Engineer: The target is a YqgF/RNase H-like domain-containing protein from Cyanobacteriota: MPVLLGFDPGRDKCGVVLRSARGEWLFQEVVPAAAALEIIYNLYQQYQPDVLVMGDQTTHRQWRQQLQQRLPGVNLVTVDERYSTLEAQNKYWKLYPAQGWRRLLPPGLRPLPRPVDDVAAMILVERYCQQHSPA

The starting nanobody, numbered sequentially along its chain, is: EVQLVESGGGVVQPGGSLRLSCAASGSISSIDSWYWYRQAAGIERELIATIFERNSTMYVDSVKGRFTISRDNSENTMYLQMNSLRAEDTGLYYCAALITEGYGVYEYWGQGTLVTVSS

Predicted structure:
Amino acid sequence: MPVLLGFDPGRDKCGVVLRSARGEWLFQEVVPAAAALEIIYNLYQQYQPDVLVMGDQTTHRQWRQQLQQRLPGVNLVTVDERYSTLEAQNKYWKLYPAQGWRRLLPPGLRPLPRPVDDVAAMILVERYCQQHSPA
Amino acid sequence: EVQLVESGGGVVQPGGSLRLSCAASGSISSIDSWYWYRQAAGIERELIATIFERNSTMYVDSVKGRFTISRDNSENTMYLQMNSLRAEDTGLYYCAALITEGYGVYEYWGQGTLVTVSS
């Protein structure tokens, strides 16, 4: 199983996650956009990911260029992120089950207690895996 | 509302040490992560060290082994111990923090503290 780095770039904040070869999430953070490149570089030094999975957002060309400069030879794959925000909301509530009155609403309608850019990055990794599951 | 204030900057000779502090004040329940940046004259601000909620840390290569980031959650304070200082470490050092408040994650910045490494 490949080691996968998921990156959900944003203008101000980014989601960064790392999934081990065993399928464990070893890193999961919402980080400032200004810190993201160096955090990703550090994760590459520590874990040697096989693939960097990135979302297909407005700024993805700029991020691809910076990532390729900082990580020569990086195996960077973009995936479709349509509906990833709704999917991230639903996944957030599976990971951190709702309590009280929030349980009366479907997960997509529950007010989130925080941004979920990290969960969105997880979804990008999962979409990559679905596309490459036969290996 | 939330304010970050750096302290501990100064003038030091090469090979010397400084300890920077960053204190957060205001209505804060918890701080998610802390960041040290530095800016030399004519250069864009660069990240140099990060400490996350569970005390894992990351450093850029130029400071690894010389700088140590730490945090004291009871004091809402972050520190940077800088050892074996070099002339290239001269610059304005900024702290930043990510803080979850209600339904948002907010980034706050200090105004910077000057570190000068010269003979």
């Amino acid at each position: 199983m490949p080691v996968l780095l998921g990156f959900d770039p944003g203008r101000d904040k980014c989601g960064v996650v790392l999934r081990s070869a065993r399928g464990e999430w070893l890193f999961q953070e919402v980080v400032p956009a200004a810190a993201a490149l160096e955090i990703i570089y550090n994760l590459y030094q520590q874990y040697q990911p096989d693939v960097l999975v990135m979302g297909d957002q407005t700024t993805h060309r700029q991020w691809r260029q910076q990532l390729q400069q900082r990580l020569p030879g990086v195996n960077l794959v973009t995936v479709d992120e349509r509906y990833s925000t709704l999917e991230a909301q639903n996944k957030y509530w599976k990971l951190y089950p709702a309590q009280g009155w929030r349980r009366l609403l479907p997960p997509g309608l529950r007010p989130l207690p925080r941004p979920v850019d990290d969960v969105a990055a997880m979804i990008l990794v999962e979409r990559y895996c679905q596309q490459h599951s036969p290996a | 509302e939330v304010q970050l204030v750096e302290s501990g900057g100064g003038v030091v000779q090469p090979g010397g040490s400084l300890r920077l502090s960053c204190a957060a004040s205001g209505s804060i329940s918890s701080i998610d992560s802390w960041y040290w940046y530095r800016q030399a004259a004519g250069i864009e601000r660069e990240l140099i060290a990060t400490i996350f909620e569970r005390n894992s840390t990351m450093y850029v290569d130029s400071v690894k082994g010389r700088f140590t980031i730490s945090r004291d959650n009871s004091e809402n304070t972050m520190y940077l111990q800088m050892n074996s200082l070099r002339a290239e470490d001269t610059g304005l050092y900024y702290c930043a923090a990510l803080i979850t408040e209600g339904y948002g994650v907010y980034e706050y910045w200090g105004q910077g503290t000057l570190v000068t490494v010269s003979s």

Analyst: Every structure and effect on binding here is a computational prediction, not a measurement.

Engineer: What do the binder mutations Y35M and G102V do in the first round?

Analyst: Predicted affinity decreases. Binder Y35 in CDR1 originally rests against target P32 and A35, while G102 in CDR3 grazes target P113. The variant cannot be placed reliably, so the loss of the aromatic ring is only a possible cause.

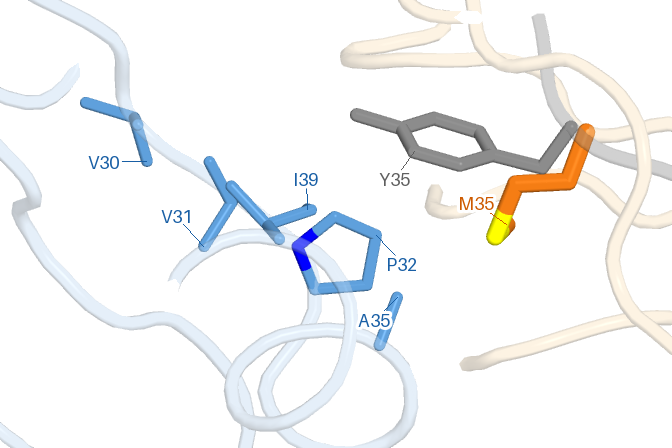
Y35M is shown near target P32 and A35, with the old side chain gray, the new one orange and target residues blue. Each close-up shows one of several predicted models, with close polar atoms joined by dashes; only those that persist from model to model count as bonds in the text.

Engineer: What about Y103P and Y106F in CDR3?

Analyst: This is expected to be a stronger binder, and it becomes the parent sequence. Binder Y103 hydrogen-bonds to target R102 and lies along P111, L112 and P113, whereas proline only brushes target L112, R114 and P115. Binder position 106 has no lasting contact either way. The contacts don't explain the gain, though proline may usefully stiffen the loop.

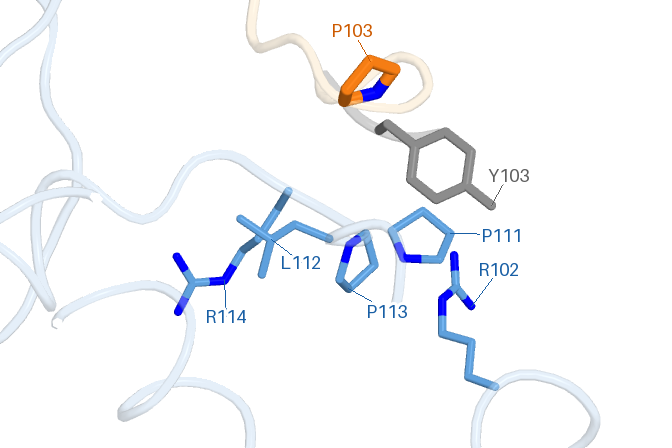
Y103P is shown with target R102 and P111 through R114.

Engineer: How does M58L in CDR2 fare?

Analyst: Computed binding goes down sharply. Binder M58 nestles among target F27, I39, N42 and L43, and with leucine there is no dependable binding geometry. Both side chains are hydrophobic, so the site probably favors methionine's slender, flexible shape.

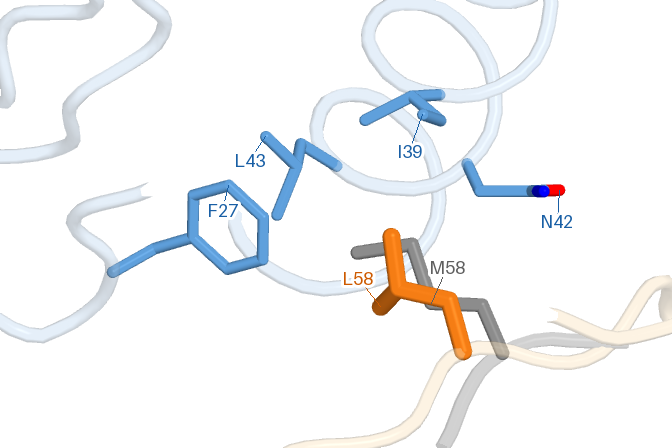
M58L is shown among target F27, I39, N42 and L43.

Engineer: And G102R with V105L in CDR3?

Analyst: Predicted affinity increases, and both join the parent sequence. Binder L105 keeps valine's contacts with target K13 and P115, reaches target V30 and adds a backbone hydrogen bond to K13. The new arginine finds no regular partner, where glycine skims target P113 and R114. Leucine's longer reach is the likelier explanation, though neither mutation is isolated.

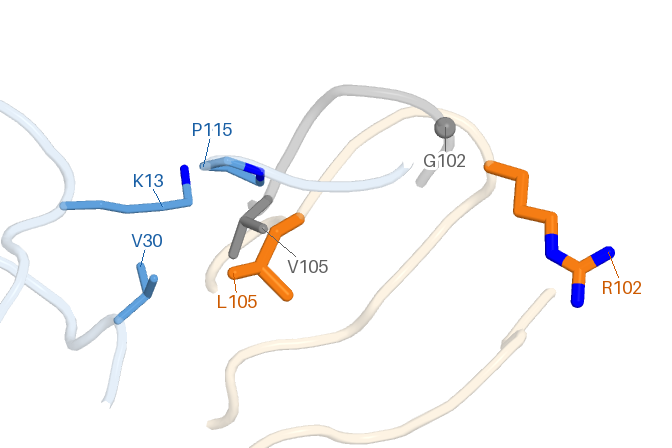
V105L and G102R are shown with target K13, V30 and P115.

Engineer: What happens with Y35W in CDR1 and F106D in CDR3?

Analyst: Predicted affinity is lower. Tryptophan keeps target P32 and A35 and adds V31 and I39. Binder F52 also gains target V31, but framework L47 loses target A35. Binder position 106 just grazes target K13 with either side chain. The larger ring may disturb neighboring packing, or the new negative charge may be costly.

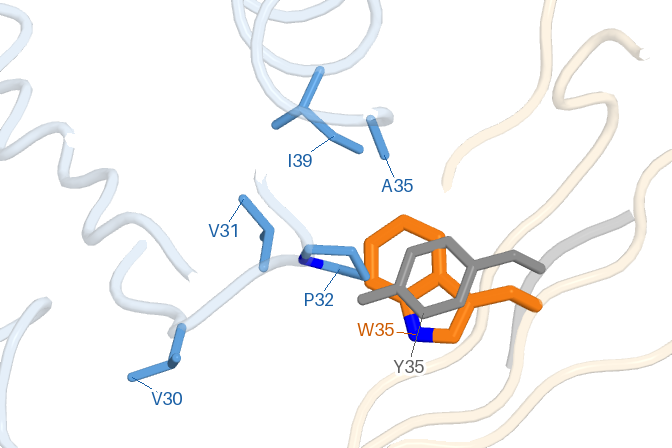
Y35W is shown against target V31, P32, A35 and I39.

Engineer: Suppose Y35W comes with G104R in CDR3 instead?

Analyst: That is also expected to be a weaker binder than the parent sequence. The same changes appear at binder W35, F52 and L47. Binder R104 loses glycine's faint contact with target P113, binder R102 settles against that proline, and binder L105 loses its hydrogen bond to target K13. The shared tryptophan is the natural suspect, despite its wider contact, but it never appears alone.

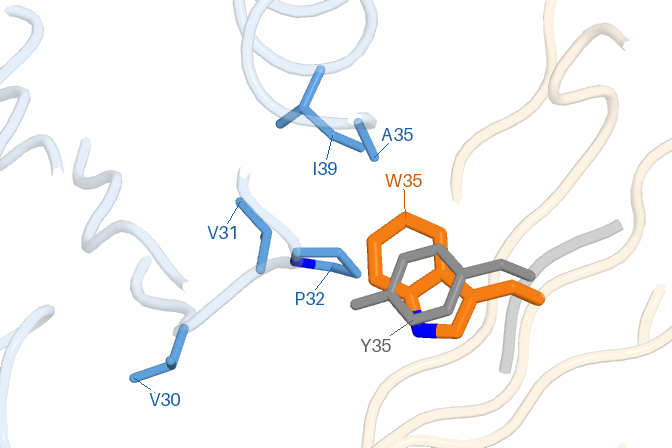
Y35W is shown beside target V30 through P32, A35 and I39.

Engineer: What does M58L do alongside E107D in CDR3?

Analyst: Predicted affinity decreases greatly. In the parent sequence, M58 meets target F27, I39, N42 and L43, and E107 leans on target P32. The variant has no trustworthy placement. M58L alone behaves similarly, so the shorter acid need not be responsible.

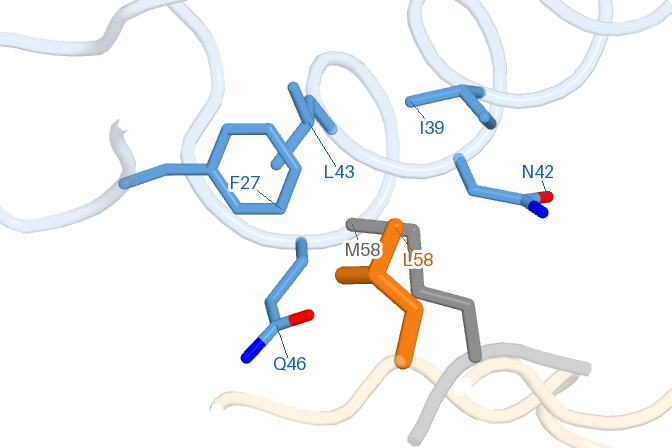
M58L is shown with target F27, I39, N42, L43 and Q46.

Engineer: How about M58Y with L98V in CDR3?

Analyst: Computed binding goes down steeply. Binder L98 normally covers target V31 and P32, but the variant's position is too uncertain to assign new contacts. A rigid ring may fit methionine's site poorly, although this round cannot separate that from shortening the leucine.

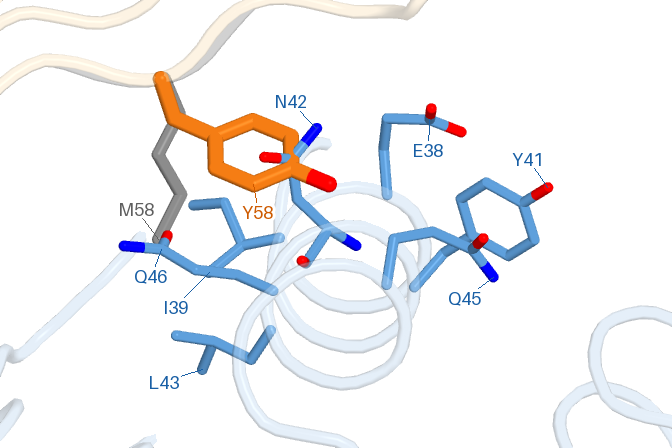
M58Y is overlaid on the parent sequence's pose near target E38, I39, N42 and L43.

Engineer: What follows from R54S in CDR2 plus L98I?

Analyst: Predicted affinity is much lower. Binder R54 forms a salt bridge with target E29, which the short, neutral serine hardly reaches. Isoleucine keeps target P32 but loses V31, and binder Y59 loses its backbone hydrogen bond to target N42. Both the lost charge pairing and the altered packing could matter.

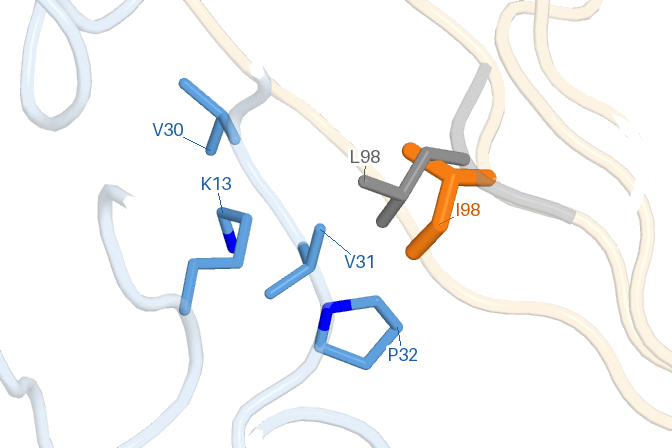
L98I is shown near target K13, V30, V31 and P32.

Engineer: And L98I alone?

Analyst: It is expected to be a far weaker binder, even with R54 intact. Isoleucine still meets target V31 and P32, but binder L105 no longer packs against target K13. Moving the branch toward the backbone may unsettle CDR3 in this pose, though so small a contact change hardly explains so large a drop.

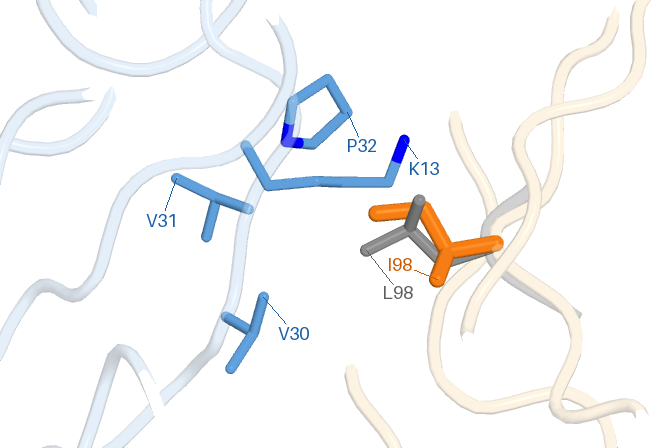
L98I is shown with target K13 and the V30 to P32 stretch.

Engineer: What about E53S in CDR2 with T100L in CDR3?

Analyst: Computed binding goes up, and this becomes the parent sequence. Neither old residue has a consistent partner. Now binder S53 hydrogen-bonds to target E29, and L100 lies against target V30, R114 and P115. Removing an acid near E29 and adding hydrophobic surface may both help.

The pose also shifts. Binder F52 gains target I39, while binder R54 contacts target Q28 and hydrogen-bonds to its backbone. Binder L47, M58 and L98 let go of target A35, F27 and V31, respectively.

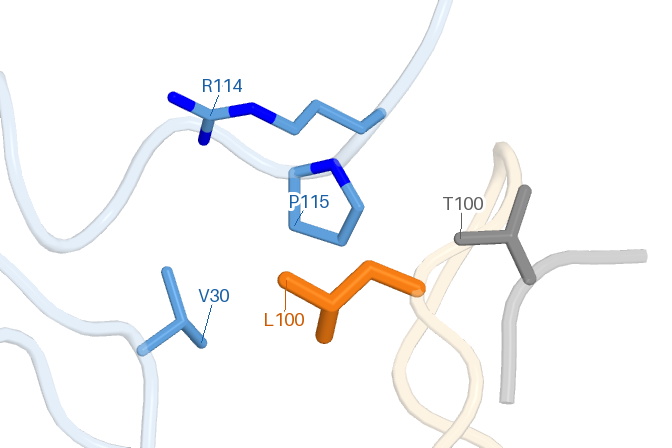
T100L is shown with target V30, R114 and P115.

Engineer: How do F52R and Y59H in CDR2 compare?

Analyst: Predicted affinity decreases sharply. Binder F52 spans target F27, E29 and I39, while Y59 only brushes target N42. No reliable arrangement emerges for the variant. Putting a charge into a largely hydrophobic patch is a plausible cause, but the histidine may contribute.

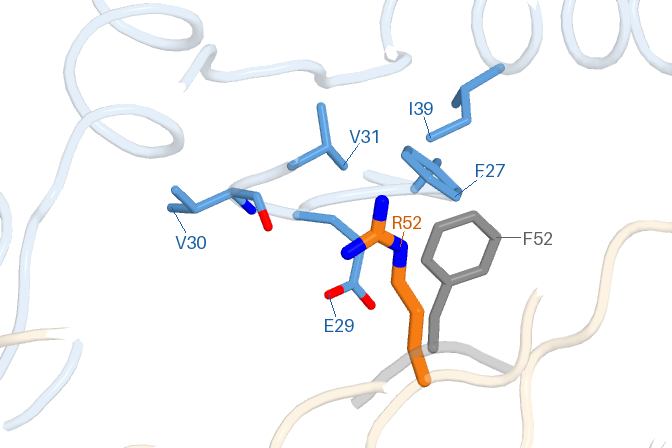
F52R is overlaid on the parent sequence's pose beside target F27, E29 and I39.

Engineer: And N55G with S56N, in the same loop?

Analyst: Computed binding is about unchanged, so the parent sequence stays. Binder position 55 has no sustained contact before or after. Asparagine at 56 sits more fully against target F27 than serine does, with no evident benefit.

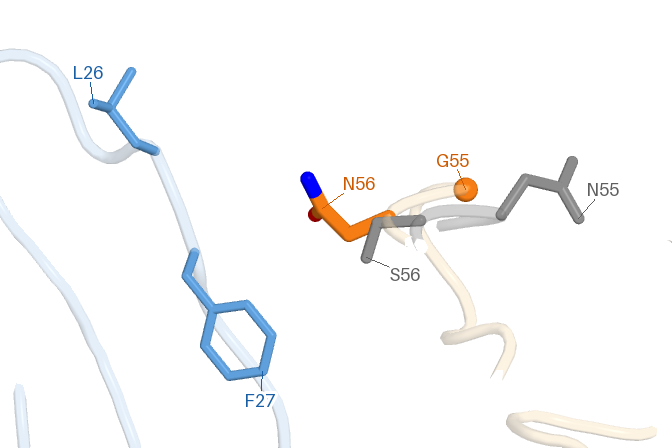
S56N and N55G are shown near target L26 and F27.

Engineer: What do R102K and E107D do in CDR3?

Analyst: Predicted affinity holds roughly level, and neither is kept. Binder R102 touches target L112 and shares a backbone-to-backbone hydrogen bond with P113, while binder E107 meets target P32. The replacements keep the charges but lose those contacts, which suggests the contacts contribute little.

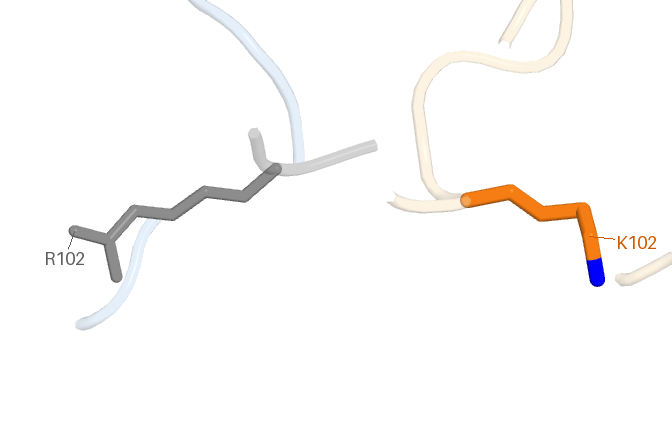
R102K is shown with the old binder laid onto the new pose and no target residue close enough to draw.

Engineer: What does L98V do by itself?

Analyst: Predicted affinity is higher, and valine enters the parent sequence. It keeps leucine's contact with target P32, and binder L105 gains target V30. Since the pose shift, leucine no longer reaches target V31, so a smaller residue may leave its neighbors room to settle. Valine branches near the backbone just as isoleucine does, so branching alone cannot explain the L98I result. Valine's earlier appearance is with M58Y and before the shift.

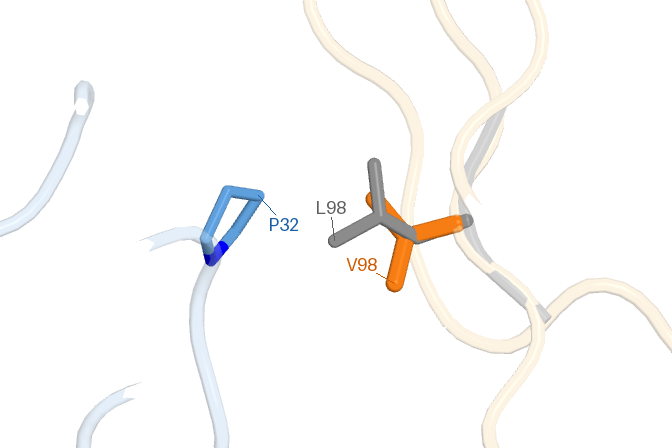
L98V is shown beside target P32.

Engineer: How about M58F with E101D in CDR3?

Analyst: Computed binding goes down. Binder M58 now contacts target E38, I39 and N42, and phenylalanine loses E38. Binder E101 skims target P113, R114 and P115, and aspartate loses R114. A backbone hydrogen bond between binder R54 and target E29 also disappears. This fits a preference for methionine, without isolating it.

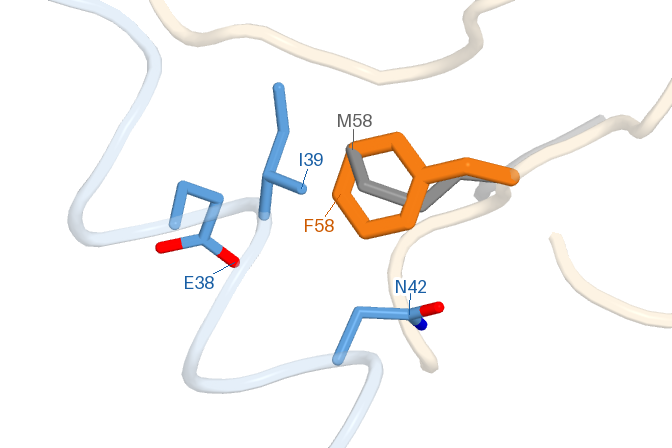
M58F is shown with target E38, I39 and N42.

Engineer: And L100I with R102M in CDR3?

Analyst: Predicted affinity is about the same, leaving the parent sequence in place. Isoleucine preserves the contacts with target V30, R114 and P115. Methionine trades arginine's contacts with target P111 and L112, and the backbone bond to P113, for target R114 and P115. This target loop seems to accept different side chains.

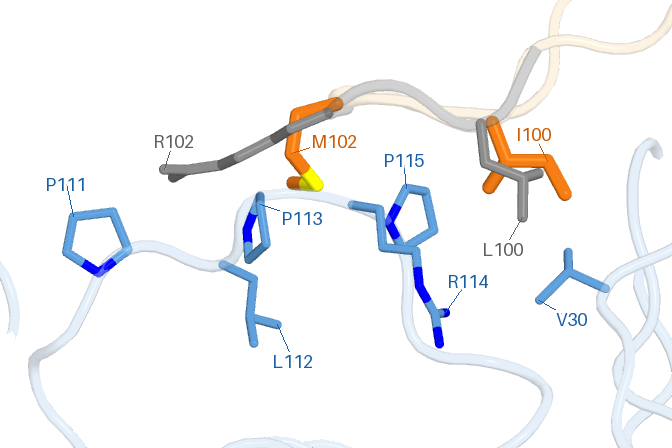
R102M and L100I are shown with target V30 and P111 through P115.

Engineer: Which design ranks highest overall?

Analyst: The one carrying E53S, L98V, T100L, G102R, Y103P, V105L and Y106F. Its interface is confidently modelled, and it is expected to be a much stronger binder than the start: EVQLVESGGGVVQPGGSLRLSCAASGSISSIDSWYWYRQAAGIERELIATIFSRNSTMYVDSVKGRFTISRDNSENTMYLQMNSLRAEDTGLYYCAAVILERPGLFEYWGQGTLVTVSS

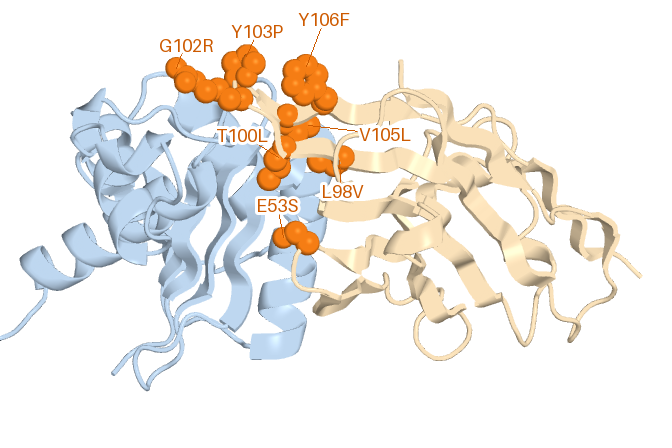
The final complex shows the target in pale blue, the binder in pale orange and side chains that differ from the start as orange spheres.

Engineer: What does this target want from a binder?

Analyst: The predictions favor hydrophobic side chains of particular shapes, bordered by hydrogen bonds. On the binder, that means flexible M58 against the target helix at E38, I39 and N42, aromatic F52 over target F27 and I39, and Y35 beside target P32 and A35. Small, polar S53 and long R54 supply hydrogen bonds to the target strand at Q28 and E29.

In CDR3, they favor leucine or isoleucine at 100 near target V30 and P115, leucine at 105 across target K13 and V30 through P32, and compact valine at 98 once S53 and L100 are present. Proline is accommodated at binder position 103, and positions 55, 56, 102 and 107 appear more tolerant.

The clearest things to avoid are leucine at 58 and, at least in the earlier pose, isoleucine at 98. Rings at 58, arginine at 52, and methionine or tryptophan at 35 also accompany lower predicted affinity, though that evidence comes only from paired mutations.